The target is a carboxypeptidase regulatory-like domain-containing protein from Thermonema, and the sequence here may be just one domain of it. The site is an exposed strand, where a 72-residue minibinder lays a strand of its own, together with the loops and strand nearby. Every structure and outcome here comes from a computer prediction, and none has been measured in the lab.

Target sequence: MNLWTLSLKKMLKLQTWSLSLLLSFWACQAQKSNTNQSQNQKAVDCTYSIKEGIAGRVLWREGNWMPAPDAPERNAPGIARDIYIYELTTDAQTEKEETFYTAIHSRLIAKTRSDANGCFEVALPPGRYSLFVKEADGWFANRFDGEGHIQPVEVKAGEVSKLELVVDYKAAY

Starting binder: MKLPLEYIDEDDENPYPVSSDPNEEGFFAVRRPGSDHIVWMRMSYKQVEEYLKKGWEIRAEDGKREVKLKNQ

Modelled complex:
């Protein structure tokens, strides 16, 4: 069975929905929820060599992401981007113009670049950090905690904190 | 206070000493042993010495001047 995946996700919902297809659909749903990709979209499983720090993926979203009954399966590809890691940062320590931060006044701790699949890792000591993705017009972050911290990540001794950095300012929800 | 650190510039074969306070911080390009991945990190010169002893490769922020332990 071709992994029925990319080109079929739109069309086969409409045409071939026998019990055997439903069984294949169930297997695909389980695989999709596990991998978030089909064979035609190539699953990416980032591997990491660090023992303490931050690791993850930078993902790109654009276009229509609004929920709909017949919405196609959507994937956010990994992208290569510069990642800036600051000490834990609040909005009061920054300047922002609409989508992008234009100044970050907290201390810069590290910076690195994700690979072509979006994978990154950085060894860091225990502490709390804020992560920003560098874009052409400034720094981007879109997750916050209930205490006003921007893209917070805690590193614990001997552990790797894993996360996804979703760059989605061109996406519609 | 002198640190057991020196810069080695690939364009100038003469090493020169790092004469900074061990608690002074700089921004360095670093690579773990066995990794091809470069990270730019804020580090004190004391931390630079410790990481070099663990086998890390460290260069100045410009990626050119390598930092070495003296007598290596």
């Amino acid at each position: 069975m071709n992994l029925w995946t990319l080109s079929l996700k739109k069309m086969l919902k409409l045409q071939t929905w026998s019990l055997s297809l439903l069984l294949s659909f169930w297997a695909c749903q389980a695989q999709k929820s596990n991998t978030n990709q089909s064979q035609n979209q190539k699953a990416v499983d980032c591997t990491y060599s660090i023992k303490e720090g931050i690791a993850g993926r930078v993902l790109w979203r654009e276009g229509n992401w609004m929920p709909a009954p017949d919405a196609p399966e959507r994937n956010a590809p990994g992208i290569a981007r510069d990642i800036y890691i600051y000490e834990l940062t609040t909005d009061a320590q920054t300047e922002k113009e609409e989508t992008f931060y234009t100044a970050i006044h907290s201390r810069l701790i590290a910076k690195t670049r994700s690979d072509a699949n979006g994978c990154f890792e950085v060894a860091l000591p225990p502490g709390r950090y804020s992560l920003f993705v560098k874009e052409a017009d400034g720094w981007f972050a879109n997750r916050f905690d209930g205490e006003g911290h921007i893209q917070p990540v805690e590193v614990k001794a001997g552990e790797v904190s894993k996360l996804e950095l979703v760059v989605d300012y061109k996406a519609a929800y | 206070m002198k640190l057991p650190l020196e810069y080695i510039d690939e364009d100038d074969e003469n090493p020169y000493p790092v004469s900074s306070d061990p608690n002074e911080e700089g921004f360095f390009a670093v690579r773990r042993p066995g990794s091809d991945h470069i990270v730019w990190m804020r580090m004190s010169y004391k931390q630079v010495e410790e990481y070099l002893k663990k086998g890390w490769e460290i260069r100045a922020e410009d990626g050119k001047r390598e930092v070495k332990l003296k007598n290596q």

At the outset, binder residues Ile38, Trp40 and Arg42 make backbone hydrogen bonds along the target's Ile109 to Thr112 stretch. Around them, the binder's Glu25 forms a salt bridge with target Arg107, and its Arg32 forms another with target Glu121. This design is the first baseline, the best so far, which each trial modifies and is compared with.

Trial 1 puts glutamate in place of Arg32 and alanine in place of Trp40, and predicted affinity falls sharply. The variant has no reliable pose, so only the old contacts offer clues. Arg32 hydrogen-bonds to target Ser49, rests on Ile50 and pairs with Glu121, which glutamate would likely repel. Alanine also gives up the large ring that lies against target Lys111.

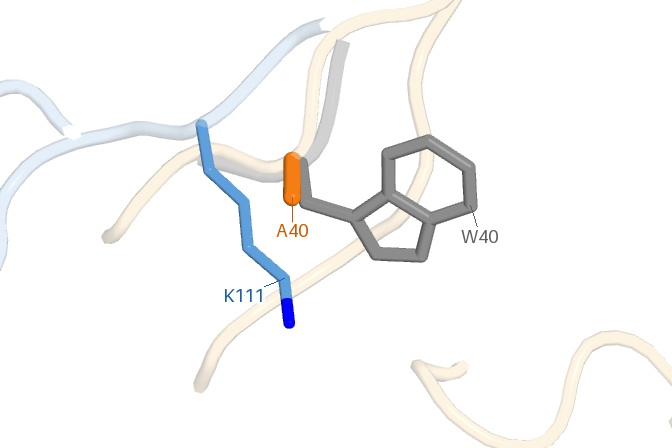
Alanine in place of Trp40 near target Lys111, overlaid on the baseline pose, with the old side chain gray, the new one orange and target residues blue. The close-ups each come from a single predicted structure, whose polar contacts are dashed; the text goes by what most predictions agree on, which may be fewer bonds.

Trial 2, with lysine in place of Glu25 and glutamine in place of Met41, is predicted to bind far worse. No dependable pose emerges. Lysine would put a positive charge where Glu25 pairs with target Arg107, while glutamine brings a polar group to a spot that grazes the target's nonpolar Ile109, Ala110, Ala123 and Leu124.

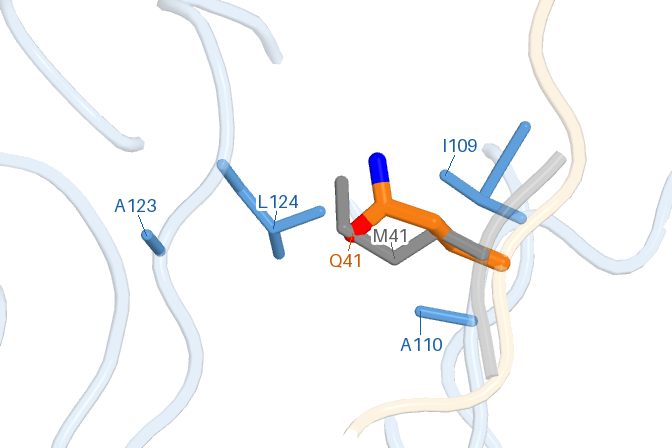
Glutamine in place of Met41, overlaid on the baseline pose, with target Ile109, Ala110, Ala123 and Leu124.

In trial 3, glutamine in place of Phe27 and tyrosine in place of Trp56 are expected to hurt badly, leaving the pose uncertain. Phe27 covers target Leu108 and Ile109, a greasy patch that probably suits an amide poorly. Trp56 only brushes target Ala123, but its swap may contribute too.

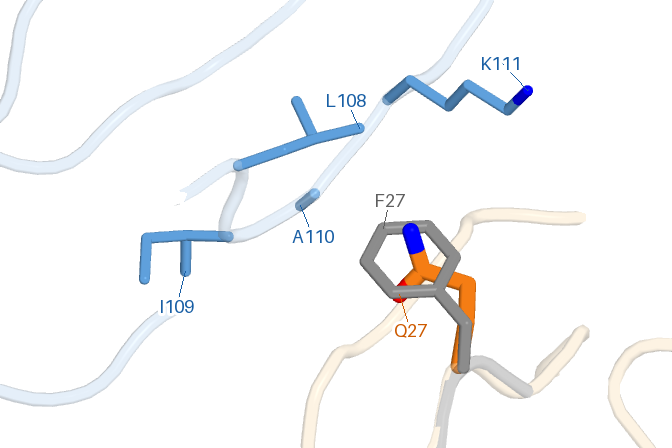
Glutamine in place of Phe27, overlaid on the baseline pose, beside target Leu108 to Lys111.

Trial 4 tries isoleucine in place of Glu25 and tyrosine in place of Phe27. Predicted affinity drops steeply, again without a trustworthy pose. Isoleucine cannot keep the salt bridge to target Arg107, and tyrosine's hydroxyl may be awkward beside Leu108 and Ile109.

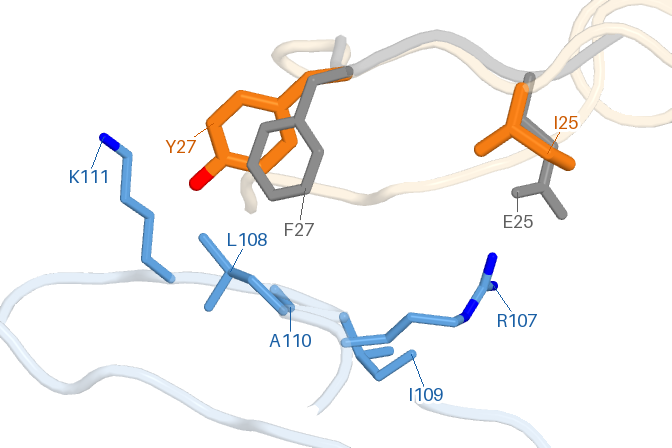
Isoleucine in place of Glu25 and tyrosine in place of Phe27, overlaid on the baseline pose, with target Arg107 to Lys111.

With aspartate in place of Ser20 and lysine in place of His37, trial 5 is predicted to bind better. The contacts don't explain why. His37's hydrogen bonds to target Thr112 and the Glu121 backbone disappear, neither new residue makes a lasting contact, and binder Val39 leaves target Val122 as the pose shifts. Both swaps enter the baseline.

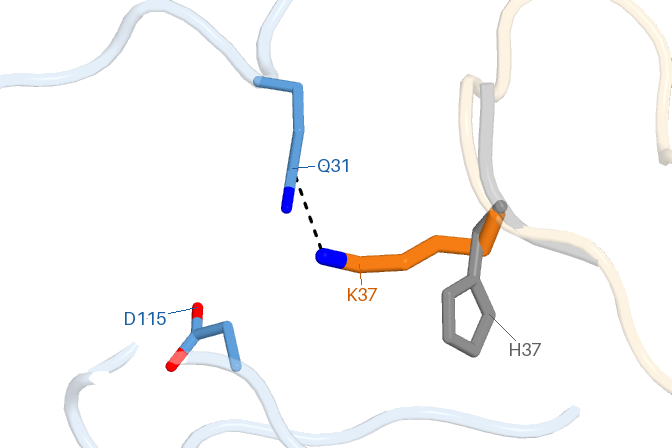
Lysine in place of His37 near target Gln31 and Asp115, with the old binder overlaid on the new pose.

Trial 6 brings phenylalanine in place of Trp56 and leucine in place of Asp62, and is expected to hurt a great deal. The complex can no longer be modelled with confidence. In the new baseline Trp56 rests on target Ala123, which a smaller ring may not reach. Asp62 has no stable target contact, so any effect there may be indirect.

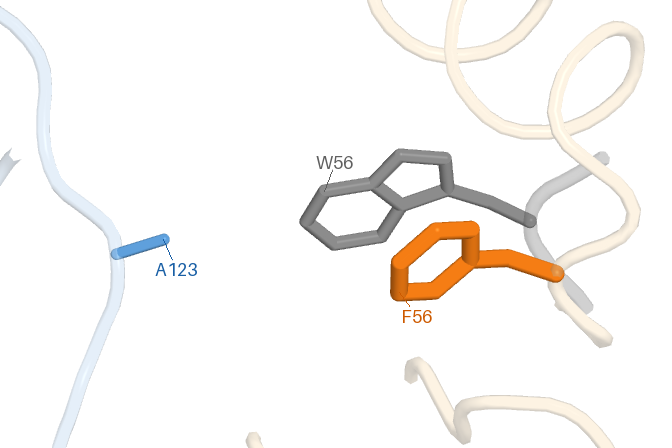
Phenylalanine in place of Trp56, with target Ala123.

Trial 7 uses histidine in place of Glu10 and glutamate in place of Arg32, and predicted affinity tumbles. Position 10 makes no persistent contact either way. In the shifted pose, Glu32 loses arginine's links to target Ser49 and Glu121 and merely skims Ile50. The charge reversal is the likelier cause.

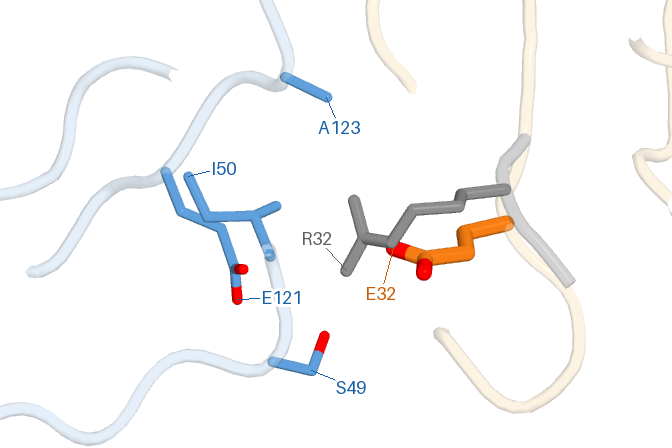
Glutamate in place of Arg32, with target Ser49, Ile50, Glu121 and Ala123.

For trial 8, tryptophan in place of Glu25 and glycine in place of Lys37 give a design predicted to bind worse. Neither new residue holds on to the target. The salt bridge to Arg107 goes, as does binder Arg42's hydrogen bond to the target's Leu108 backbone. The shifted pose brings binder Arg31 and Glu57 onto target Trp4, apparently without making up the loss.

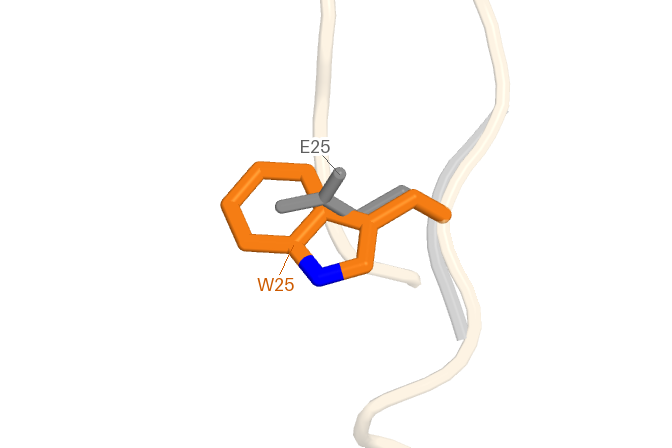
Tryptophan in place of Glu25, with the old binder overlaid on the new pose and no target residue close enough to draw.

Trial 9 places tryptophan in place of Gly63 and glutamate in place of Lys64, and predicted affinity falls. Neither original loop residue has a firm target contact. The binder adopts a different pose, with Trp63 just grazing target Tyr84 and Lys111 and Glu64 still unengaged. Losing a flexible glycine may disturb the loop, though the contacts leave the cause open.

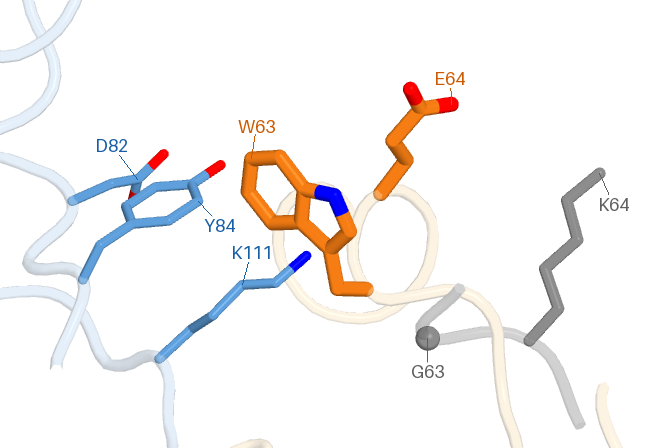
Tryptophan in place of Gly63 and glutamate in place of Lys64 near target Asp82, Tyr84 and Lys111, with the old binder overlaid on the new pose.

Trial 10 has lysine in place of Arg31 and leucine in place of Trp40, and predicted affinity rises. Leu40 keeps tryptophan's backbone bond and packing with target Lys111 while adding Leu8, on the target's N-terminal helix. Lys31 lies against Trp4 of that helix, where arginine had no regular partner.

As the pose shifts, binder Ala29 meets Leu8, Glu57 meets Trp4 and Val39 regains Val122, although Phe27 leaves Ile109. Covering the helix's hydrophobic face plausibly explains the gain, and both swaps are carried forward.

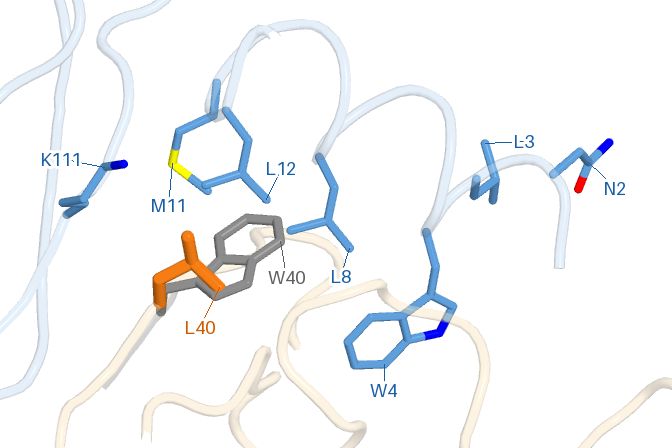
Leucine in place of Trp40, with target residues including Trp4, Leu8, Met11 and Lys111.

In trial 11, valine in place of Glu49 and phenylalanine in place of Trp56 are expected to hurt. Binder position 49, in a helix, stays out of the interface. Phe56 loses tryptophan's light touch on target Ala123, and binder Ala29 comes off target Trp4. These modest losses may be only part of the reason.

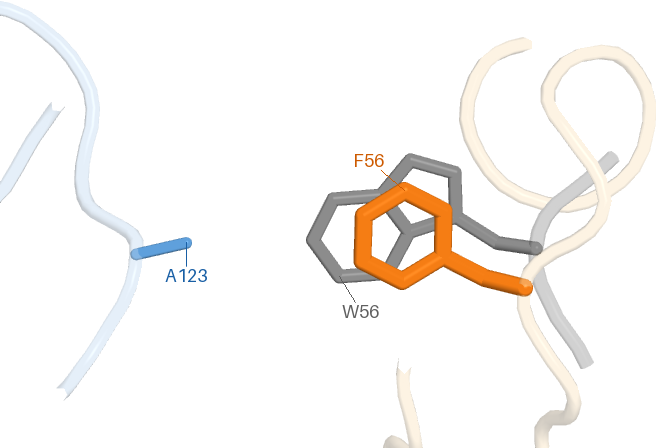
Phenylalanine in place of Trp56 beside target Ala123.

Trial 12, carrying leucine in place of Glu10 and glutamate in place of Arg32, is predicted to bind much worse. Glu32 now sits near target Glu121, so attraction likely turns into repulsion. The pose shifts, and binder Ala29 and Lys31 lose their hold on the target helix. New contacts, from Leu10 to target Leu14 and from Lys37 to target Asp115, seem not to compensate.

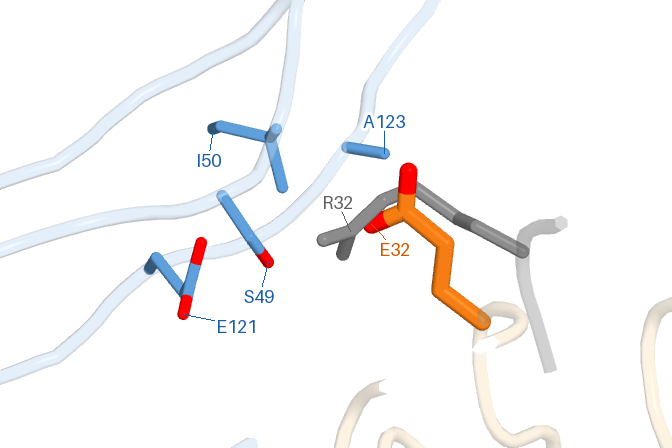
Glutamate in place of Arg32 among target Ser49, Ile50, Glu121 and Ala123.

Trial 13 tests histidine in place of Lys37 and lysine in place of Glu57, and predicted affinity is essentially unchanged. Lys37, which in this baseline forms a salt bridge with target Glu121, gives way to a histidine that hydrogen-bonds to Thr112. Position 57 leans on target Trp4 with either charge, and binder Arg59 and Gly63 gain hydrogen bonds to target Asn2. The trades appear to even out, and the baseline stays.

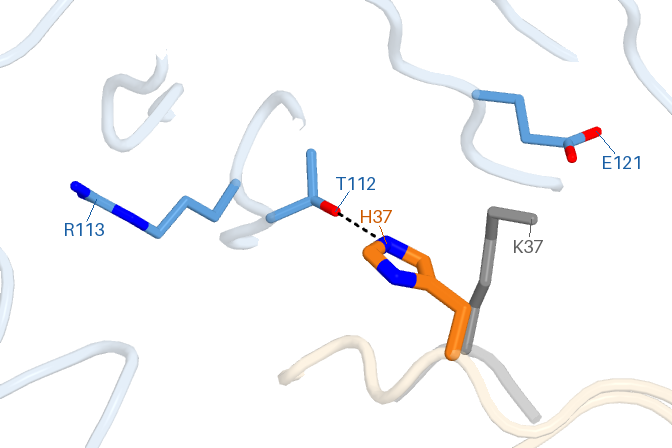
Histidine in place of Lys37, with target Thr112, Arg113 and Glu121.

With glutamine in place of Arg42 and valine in place of Glu57, trial 14 sees predicted affinity plunge. No convincing pose remains. Despite the like charge, Arg42 lies along target Arg107, and it also touches Ile109 and hydrogen-bonds to the Leu108 backbone. Glutamine may be too short to do all this, and valine may fit target Trp4 less well than Glu57 does.

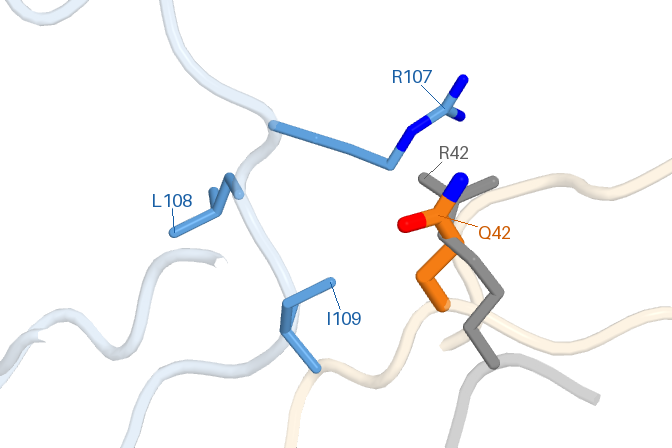
Glutamine in place of Arg42, with target Arg107, Leu108 and Ile109.

Trial 15 puts alanine in place of Arg32 and leucine in place of Met41, and is predicted to bind better. Ala32 surrenders arginine's bonds to target Ser49 and Glu121, keeping only faint contact with Ile50 and Ala123. Its loop neighbors take over: the Gly34 backbone bonds to target Ser49, Ser35 bonds to Glu121, and Lys37 pairs with Asp115. Leu41, much like methionine, lightly touches the nonpolar surface around target Ile109.

A small, neutral residue at 32 may let the loop settle closer, which suggests that glutamate's trouble is its charge more than the missing arginine. Neither swap is tested alone, and both are kept.

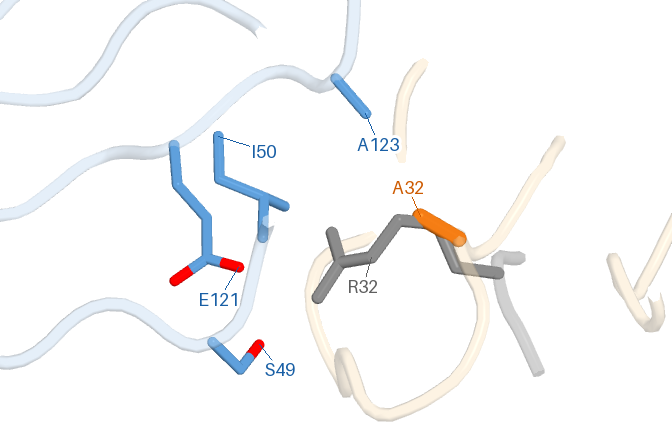
Alanine in place of Arg32, with target Ser49, Ile50, Glu121 and Ala123.

That variant is the best overall, with a confidently modelled interface and far better predicted binding than the start. Its new residues are Asp20, Lys31, Ala32, Lys37, Leu40 and Leu41.

Final binder: MKLPLEYIDEDDENPYPVSDDPNEEGFFAVKAPGSDKIVLLRMSYKQVEEYLKKGWEIRAEDGKREVKLKNQ

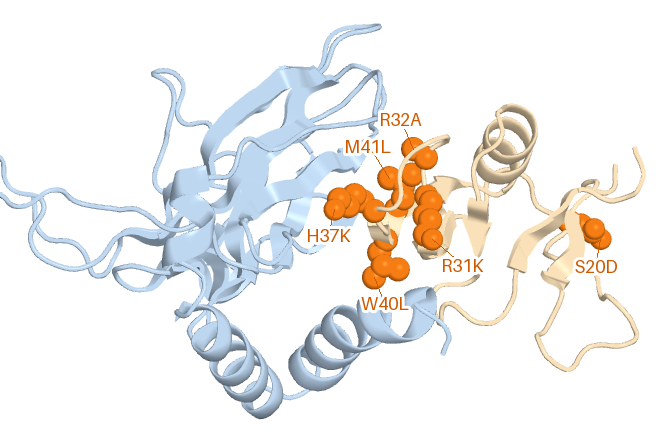
The final complex, with the target pale blue, the binder pale orange and side chains that differ from the start as orange spheres.

Since the swaps come in pairs, lessons about single positions remain inferences. The predictions favor a binder that pairs backbones with target Ile109 to Thr112 through positions 38, 40 and 42, while covering the helix at Trp4, Leu8 and Met11. Leucine at 40 spans both surfaces, helped on the helix by Ala29, Ile38 and the long side chains at 31, 57 and 59. Nearby, the favored designs keep glutamate at 25 for target Arg107, phenylalanine at 27 for Leu108, nonpolar residues at 39 and 41, arginine at 42 and tryptophan at 56 for Ala123.

In the loop, the predictions favor alanine at 32, with polar neighbors serving target Ser49 and Glu121, and either lysine or histidine at 37. They argue against an acid at 32 facing Glu121, losing the acid at 25, adding polar groups at 27 or 41, and shrinking the side chains at 42 or 56.